# Reading a nanobody interface on AAur_2443

The starting design is a nanobody that sets all three of its binding loops, the CDRs, against one face of its target, the UPF0102 protein AAur_2443.

Target sequence: MVVMRAKDLLGRSGEALAADFLENQGMRIVDRNWRCPDGEIDIVAIDGDTLVVAEVKTRKSLDYGHPFEAVDAAKLARLHRLSSSWCRQHQLNAPRRRIDVVSVIDNGVVEPQLEHLRGVC

Starting binder: QVQLVETGGGLVQAGGSLRLSCAASGSTSRIIEMGWFRQAPGKEREFVATINLATGRTYYADSVKGRFTISRDNGKNMVYLQMHSLKPEDTAIYYCAARGLTLGPDLTSYDYWGQGTQVTVSS

Predicted structure:
């Protein structure tokens, strides 16, 4: 039986929960809430030799109609450009790149639920 | 390059407290993790605690859980180790270490090391 401390979940934002989830999947979180003139990246992580940019969506219920509609082609292209800007700024040569989406459903009453879509592009 | 300088070591009686500080200087923008290791005479260097600078998530060796707390400055260039309830077996040279941004599997090796600070706990 795995024991989780309840206080580790208390007061955490959807992005903090997403970062914890990605770490538990074996990724290293290397940046959060990075901004440049062209936009923002919620989470930057490393999964083996792949640079991962993760977009976090937080909702209060499961009755959202289309979770993957928030990841349209224009947004994906922007995230790819932002990943390149991030790599230039941090002087990282990362030829393999991936965009992930983490949906966090948290109504503040029950344990949050997370969905993870790897490699939406 | 990154330089790490530890301060705060010294002699303390069992049950006492100390706070270690580690200042990072140089090319610090690519540091993603900082931590503390220690080496007692005749033993191998061992992990004590680390903190991820992007998330603030901390990890501790079982032998120090509940007694030691790792924390960071808001500027991410200072890391602290608050030690309480010290025991003679905590006597060691304590080293600050830092890991830079790299690809590849999650490695346990650290790229940068301080020269260490002596902590001596007398009975």
């Amino acid at each position: 039986m795995v024991v989780m401390r309840a206080k580790d979940l208390l007061g955490r934002s959807g992005e903090a929960l997403a970062a914890d989830f990605l770490e538990n999947q074996g990724m290293r979180i290397v940046d959060r809430n990075w901004r440049c003139p062209d936009g923002e990246i919620d989470i930057v992580a490393i999964d083996g030799d792949t640079l991962v940019v993760a977009e976090v969506k937080t909702r209060k219920s499961l009755d959202y109609g289309h979770p993957f509609e928030a990841v349209d082609a224009a947004k994906l292209a922007r995230l790819h450009r932002l990943s390149s800007s991030w790599c230039r700024q941090h002087q990282l040569n990362a030829p393999r790149r991936r965009i992930d989406v983490v949906s966090v459903i948290d109504n503040g009453v029950v344990e949050p639920q997370l969905e993870h879509l790897r490699g939406v592009c | 390059q990154v330089q790490l300088v530890e301060t705060g070591g010294g002699l303390v009686q069992a049950g006492g407290s100390l706070r270690l500080s580690c200042a990072a200087s140089g090319s610090t923008s690519r540091i993603i993790e900082m931590g503390w290791f220690r080496q007692a005479p005749g033993k191998e260097r061992e992990f004590v605690a680390t903190i991820n600078l992007a998330t603030g998530r901390t990890y501790y060796a079982d032998s120090v859980k509940g007694r030691f707390t790792i924390s960071r400055d808001n500027g991410k260039n200072m890391v602290y180790l608050q030690m309480h309830s010290l025991k003679p077996e905590d006597t060691a040279i304590y080293y600050c270490a830092a890991r830079g941004l790299t690809l590849g599997p999650d490695l346990t090796s650290y790229d940068y090391w301080g020269q260490g600070t002596q902590v001596t706990v007398s009975s």

Numbering runs sequentially along each chain and follows no antibody scheme. All structures and effects described here are model predictions, untested by experiment.

The binder's CDR2 lies along a target strand, where binder Asn52 hydrogen-bonds to the backbone of target Ile29, and binder Arg57 reaches a neighbouring helix. From CDR1, Ile32 rests on target Val30 and Arg30 bonds to the backbone of target His90. CDR3 lays Leu101 and Leu103 across a largely hydrophobic patch that includes target Val30, Ile46, Trp86 and Leu92, while its Asp106 pairs with target Arg28.

Each round mutates the current lead, the best design so far, beginning with this one.

## The target's acidic helix and hydrophobic patch

In round 1, the R57Q/T102M variant is predicted to associate less readily than the current lead. Binder Arg57 forms a salt bridge with target Glu23 and a hydrogen bond with Asn24, whereas the shorter, neutral glutamine only grazes Glu23. Binder Met102 gains a backbone hydrogen bond to target Arg28. The lost charge pair plausibly outweighs that gain, and neither mutation is kept.

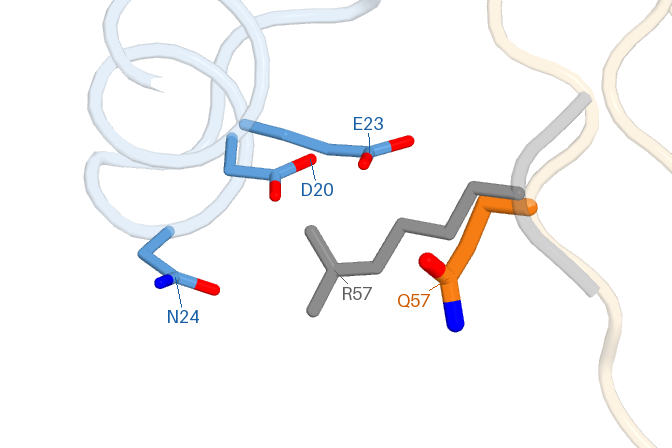
R57Q beside target Asp20, Glu23 and Asn24, with the old side chain gray, the new one orange and the target's residues blue. Throughout, dashed lines are the polar contacts of just the one model drawn; a bond that most other predictions lack is treated as absent in the text.

In round 2, the predicted effect of N52K/L101F/G104H on binding, judged against the current lead, is a large reduction. In the lead, binder Asn52 and Gly104 bond to the target backbone at Ile29 and Gly48 respectively, and binder Leu101 sits on the hydrophobic patch. All three replacements are bulkier, so crowding is possible, but the variant cannot be placed reliably enough to tell.

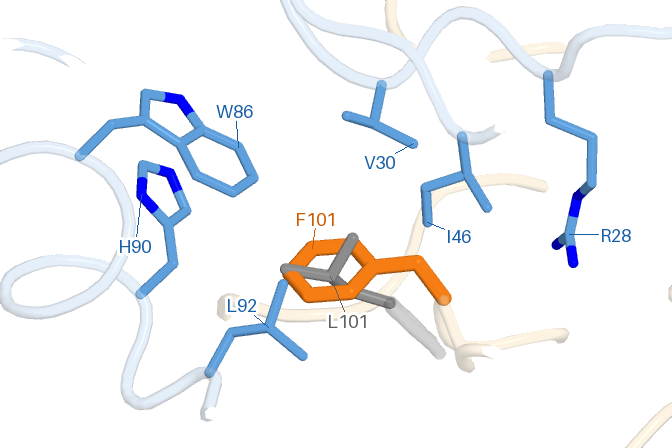
L101F among target Val30, Ile46, Trp86, His90 and Leu92.

## The target's loops at Gly48 and Gln91

Round 3 brings E33D/R57K/G104F, which is likely an improvement. Binder Phe104 keeps the glycine's backbone hydrogen bond to target Gly48 and adds a ring that lies against Gly48 and Asp49. Having no side chain, a target glycine leaves its backbone open to such a flat partner.

Binder Asp33 forms a salt bridge with target Arg28, where the longer glutamate has no steady contact, and binder Lys57 pairs with target Asp20 and Glu23. Binder Pro105 also settles against target Arg28 and Ile46, as binder Asp106 stops packing on Arg28. Any of these changes may contribute, and all three mutations enter the current lead.

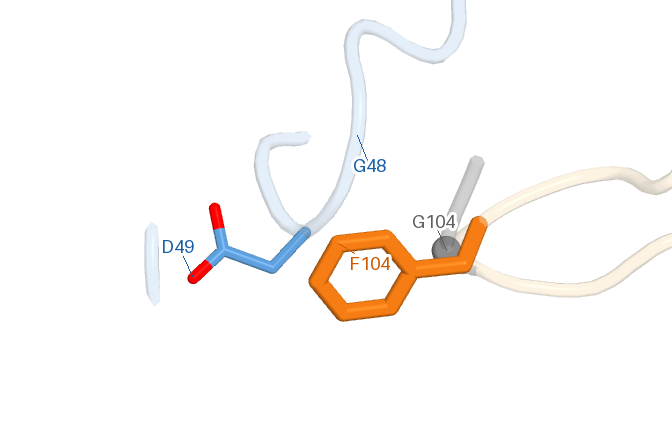
G104F beside target Gly48 and Asp49.

In round 4, the S29F/I32V variant is expected to associate more readily than the current lead. Binder Ser29 scarcely reaches target His90, but phenylalanine covers both His90 and Gln91. The smaller binder Val32 keeps target Val30 and adds Arg28, which also gains a hydrogen bond from the backbone of binder Gly100. Extra buried surface is a reasonable explanation, though the credit cannot be divided. Both mutations are carried forward.

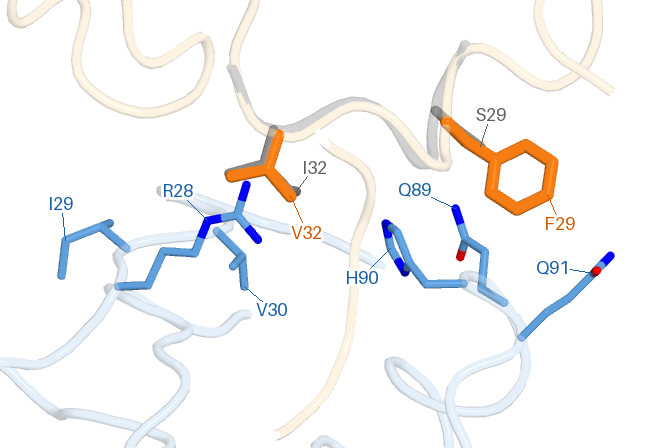
S29F and I32V with target Arg28, Val30, His90 and Gln91.

## The surface around target Arg28 and Ile46

In round 5, the computed effect of R99I/P105L on binding is a large reduction from the current lead. Binder Ile99 removes a positive charge near target Arg28, which ought to relieve repulsion. Yet binder Leu105 keeps only the proline's contact with target Ile46. Binder Val32 and Gly100 also let go of Arg28, and binder Leu103 leaves Ile46. Binder Leu107 makes new contacts with both target residues, suggesting a shifted loop that fits less well overall.

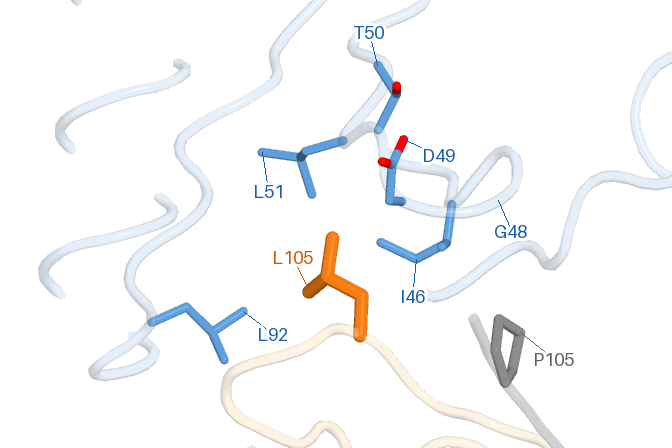
P105L near target Ile46, Gly48 and Asp49, with the old binder laid onto the new pose.

Round 6, P105L/L107R, is likely a wash. This time binder Leu105 touches both target Arg28 and Ile46, as proline does, so leucine can apparently be accommodated. Binder Arg107 gives up the leucine's packing on Arg28, and the hydrogen bond from binder Gly100 disappears, at no evident net cost. The current lead stays.

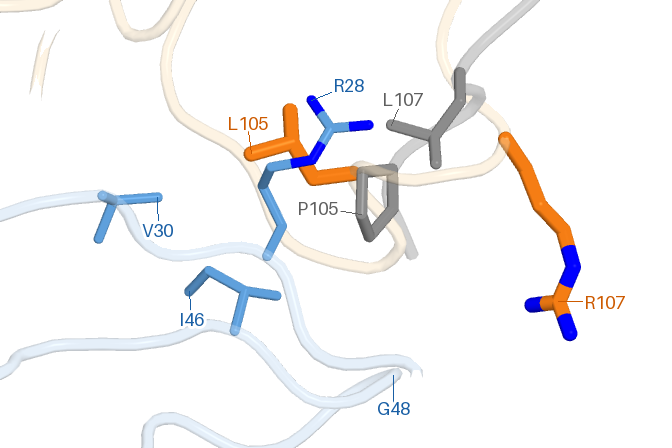
P105L and L107R near target Arg28 and Ile46.

In round 7, the V32I/A54Y/L103A variant is predicted to associate far less readily than the current lead. No trustworthy pose emerges, so we can reason only from the old contacts. Binder Ala54 fits against target Ile29, Val30 and Asp31, where tyrosine may lack room. Alanine at binder position 103 would remove most of a side chain that spans target Ile46, Asp49, Leu92 and Ala94. V32I simply restores the starting residue.

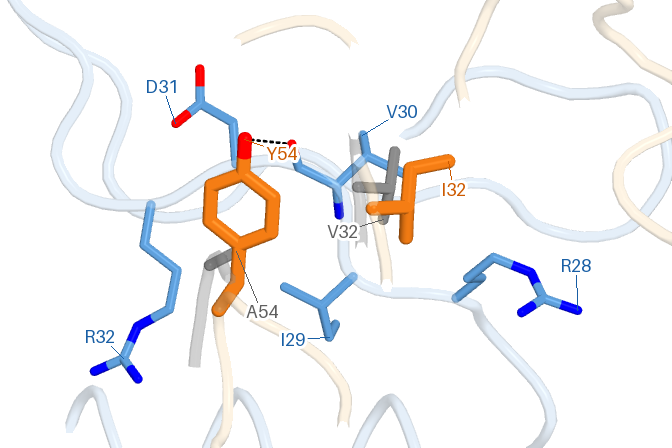
A54Y and V32I along the target strand from Arg28 to Arg32.

In round 8, the modelled effect of L103F/F104Y/P105R/L107F on binding, judged against the current lead, is a reduction. Binder Phe103 retains the leucine's partners and adds target Thr50. Binder Tyr104 hydrogen-bonds to target Asp49 but loses the backbone bond to Gly48. Binder Arg105 and Phe107 make no steady contact, so both stop covering target Arg28, as does binder Val32. These losses seem to outweigh the gains.

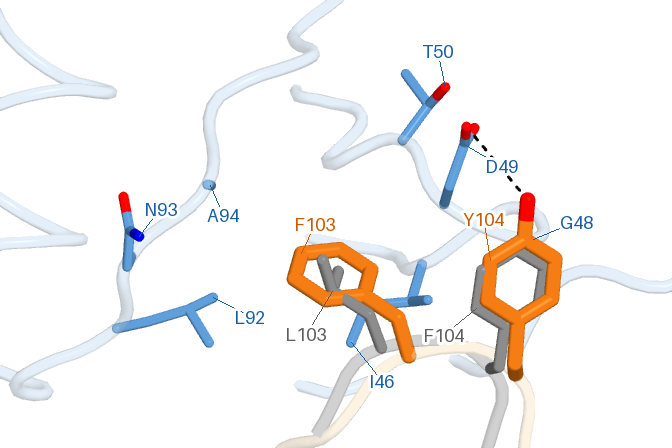
L103F and F104Y with target Ile46, Gly48, Asp49, Thr50 and Leu92.

Round 9, F29S/R99E/F104G/D111P, is likely a large setback. Binder Glu99 turns a like-charge encounter with target Arg28 into a salt bridge, but binder Asp33 loses its own bridge to that residue, and binder Gly100 and Pro105 lose hold of it too. Removing the two phenylalanines strips away packing at target His90, Gln91, Gly48 and Asp49. Binder position 111 has no steady contact before or after, although proline could alter the loop's shape.

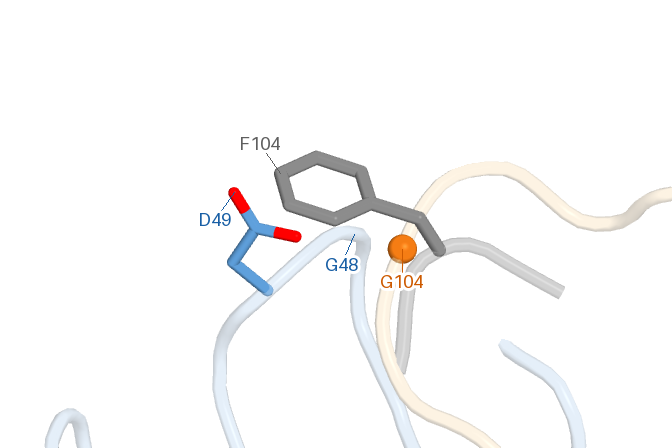
F104G next to target Gly48 and Asp49.

In round 10, the P105Q/L107W variant is expected to associate less readily than the current lead. Binder Gln105 exchanges the proline's packing on target Arg28 and Ile46 for a hydrogen bond to Arg28, and binder Trp107 loses the leucine's contact there. An exposed hydrogen bond competes with water, so it may be poor compensation for nonpolar contact.

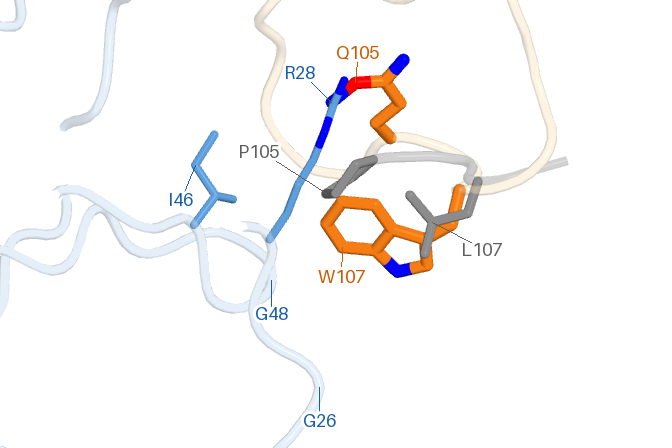
P105Q and L107W near target Gly26, Arg28, Ile46 and Gly48.

## CDR2 and CDR3 across the site

In round 11, the predicted effect of K57R/R99E/F104G/P105F on binding is a large reduction from the current lead. Binder Arg57 preserves the lysine's salt bridge with target Glu23 and regains Asn24, while binder Glu99 again pairs with target Arg28. However, the ring at binder position 104 is gone, and binder Phe105 lies on target Gly48 instead of Arg28 and Ile46. As in round 9, better charge pairing seems unable to offset lost packing, but R99E and F104G occur together both times and cannot be judged separately.

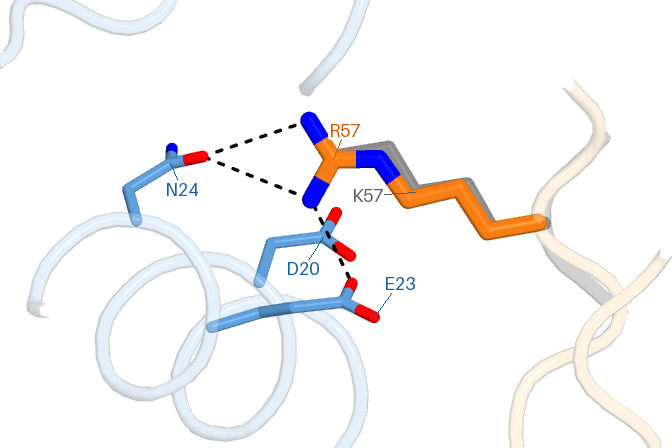
K57R beside target Asp20, Glu23 and Asn24.

Round 12, Y59K/L101F/L103T/F104Y, is likely a major setback. Binder Phe101 keeps the leucine's contacts and adds target His90, but the small, polar binder Thr103 loses target Ile46, Leu92 and Ala94. Binder Tyr104 again lacks the backbone bond to target Gly48, and binder Lys59 drops the tyrosine's hydrogen bond to target Glu23 without forming a salt bridge. Uncovering part of the hydrophobic patch is one plausible cause among several.

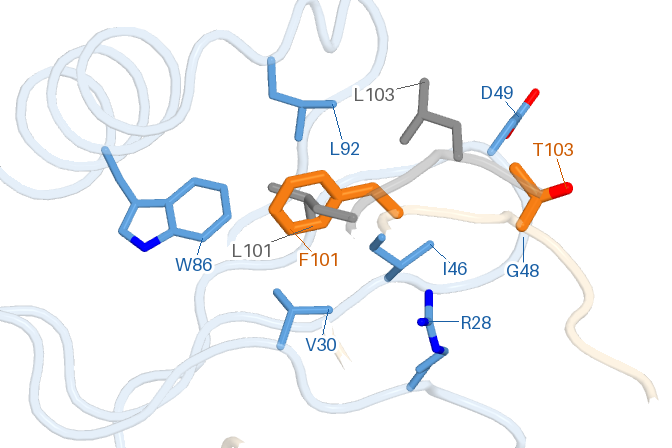
L101F and L103T with target Val30, Ile46, Asp49, Trp86 and Leu92.

In round 13, the R99I/P105L/L107R/Y110F variant is predicted to associate more readily than the current lead, and it takes that place. Binder Leu105 covers target Arg28 and Ile46. Binder Ile99 removes a positive charge near Arg28, but binder Arg107 introduces another, and binder Val32 and Gly100 lose their contacts there. Binder position 110 has no steady contact as either residue.

The contacts do not explain this gain. On the same lead, R99I/P105L fares far worse and P105L/L107R about the same, so these mutations appear to depend on their company. Y110F cannot take sole credit, since the other three are not tried together without it.

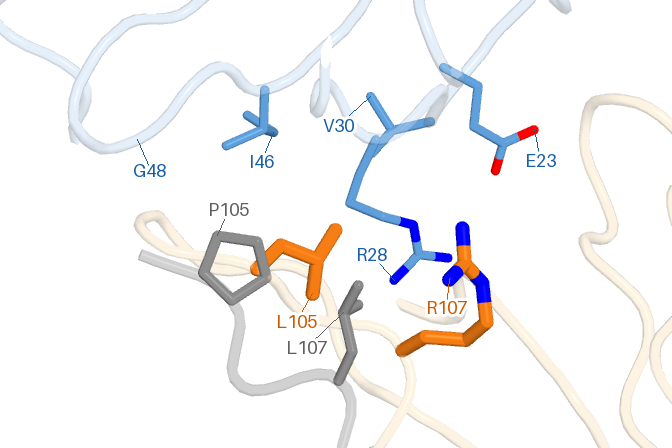
P105L and L107R with target Glu23, Arg28 and Ile46.

## The target's backbone at Ile29

In round 14, the computed effect of N52D/A54P/T102A on binding, judged against the current lead, is a large reduction. The variant has no dependable pose, leaving chemistry as our guide. The amide of binder Asn52 can donate a hydrogen bond to the backbone of target Ile29, which a charged aspartate cannot. Binder Pro54 may also distort CDR2, while binder Thr102 has only glancing contacts to lose.

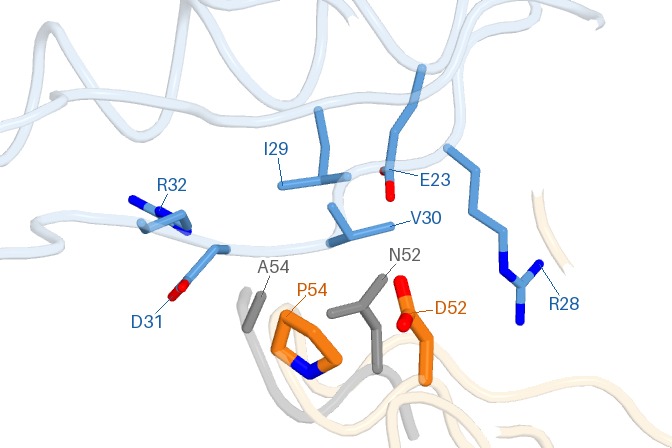
A54P and N52D beside target Arg28, Ile29, Val30 and Asp31.

Round 15, N52Y/T102N, is likely a large setback. Binder Tyr52 leans on target Arg28 and gives up the bond to the Ile29 backbone. Binder Asn102, like the threonine, merely brushes target Ile46 and Leu92, which makes position 52 the likelier cause.

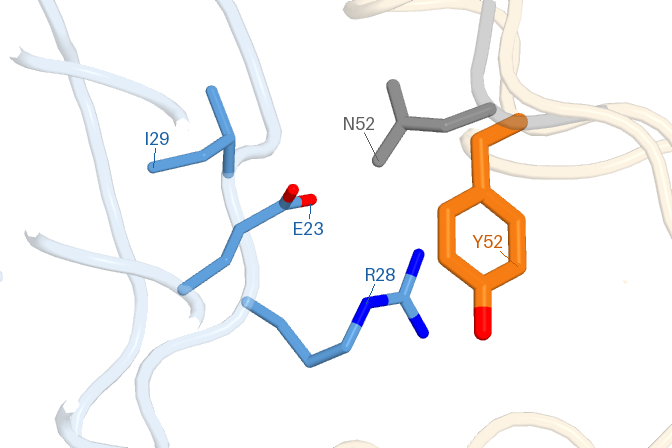
N52Y near target Glu23, Arg28 and Ile29.

In round 16, the N52W/D106T variant is expected to associate far less readily than the current lead. Binder Trp52 likewise trades the bond to target Ile29 for contact with Arg28, and binder Thr106 loses the aspartate's backbone hydrogen bond to Arg28. A large ring seems a poor substitute for a well-placed amide, though either loss could matter.

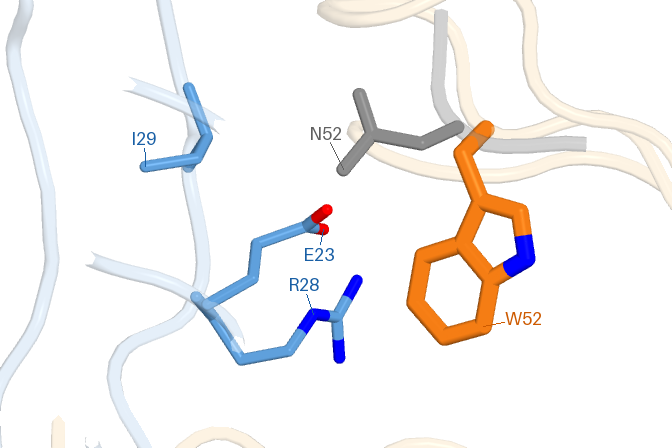
N52W near target Glu23, Arg28 and Ile29.

In round 17, the predicted effect of R30H/V32P/N52Y on binding is a large reduction from the current lead. The new contacts are unknown, because the variant's placement is uncertain. Histidine may fall short of the backbone of target His90 and Gln91, which binder Arg30 reaches. Proline may disturb CDR1 where it meets target Val30, and binder Asn52 is again absent.

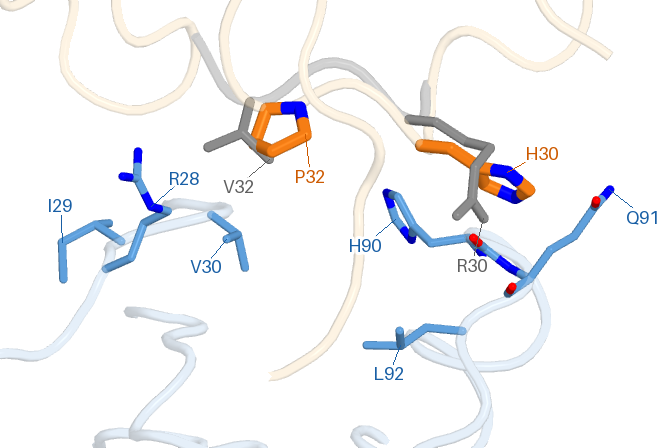
R30H and V32P with target Val30, His90, Gln91 and Leu92.

## The whole interface

The best design is the lead from round 13, which carries S29F/I32V/E33D/R57K/R99I/G104F/P105L/L107R/Y110F. It is predicted to bind far better than the starting design, and its interface is modelled with confidence.

Final binder: QVQLVETGGGLVQAGGSLRLSCAASGSTFRIVDMGWFRQAPGKEREFVATINLATGKTYYADSVKGRFTISRDNGKNMVYLQMHSLKPEDTAIYYCAAIGLTLFLDRTSFDYWGQGTQVTVSS

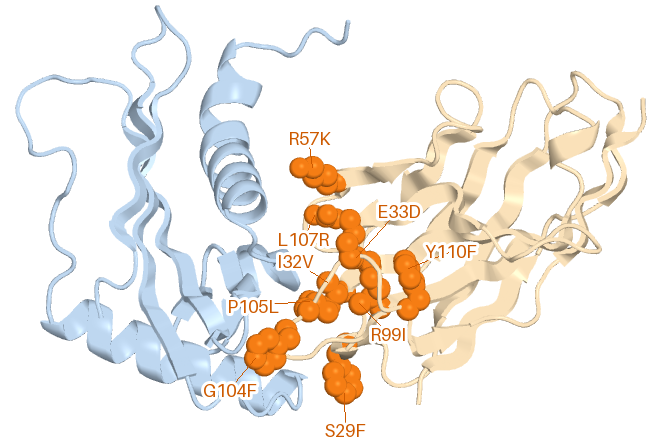
The whole final complex, with the target pale blue, the binder pale orange and the side chains that differ from the start as orange spheres.

Every round combines mutations, so lessons about single positions remain inferences. The predictions favor binder leucines at 101 and 103 over the hydrophobic patch, flanked by Phe104 on target Gly48 and Asp49 and by binder Phe29 on target His90 and Gln91, whose backbone binder Arg30 holds. Along the target strand they favor compact binder residues: Val32, Ala54 and especially Asn52, since every variant replacing it fares far worse.

Target Glu23 appears to want lysine or arginine at binder position 57. Target Arg28 is suited by binder Asp33, together with proline or leucine at 105, which also covers target Ile46. The predictions argue against bulk at binder positions 52 and 54, small side chains at 103, polar ones at 105, and glycine or tyrosine at 104. They also caution against accepting a new salt bridge or hydrogen bond at the price of established packing.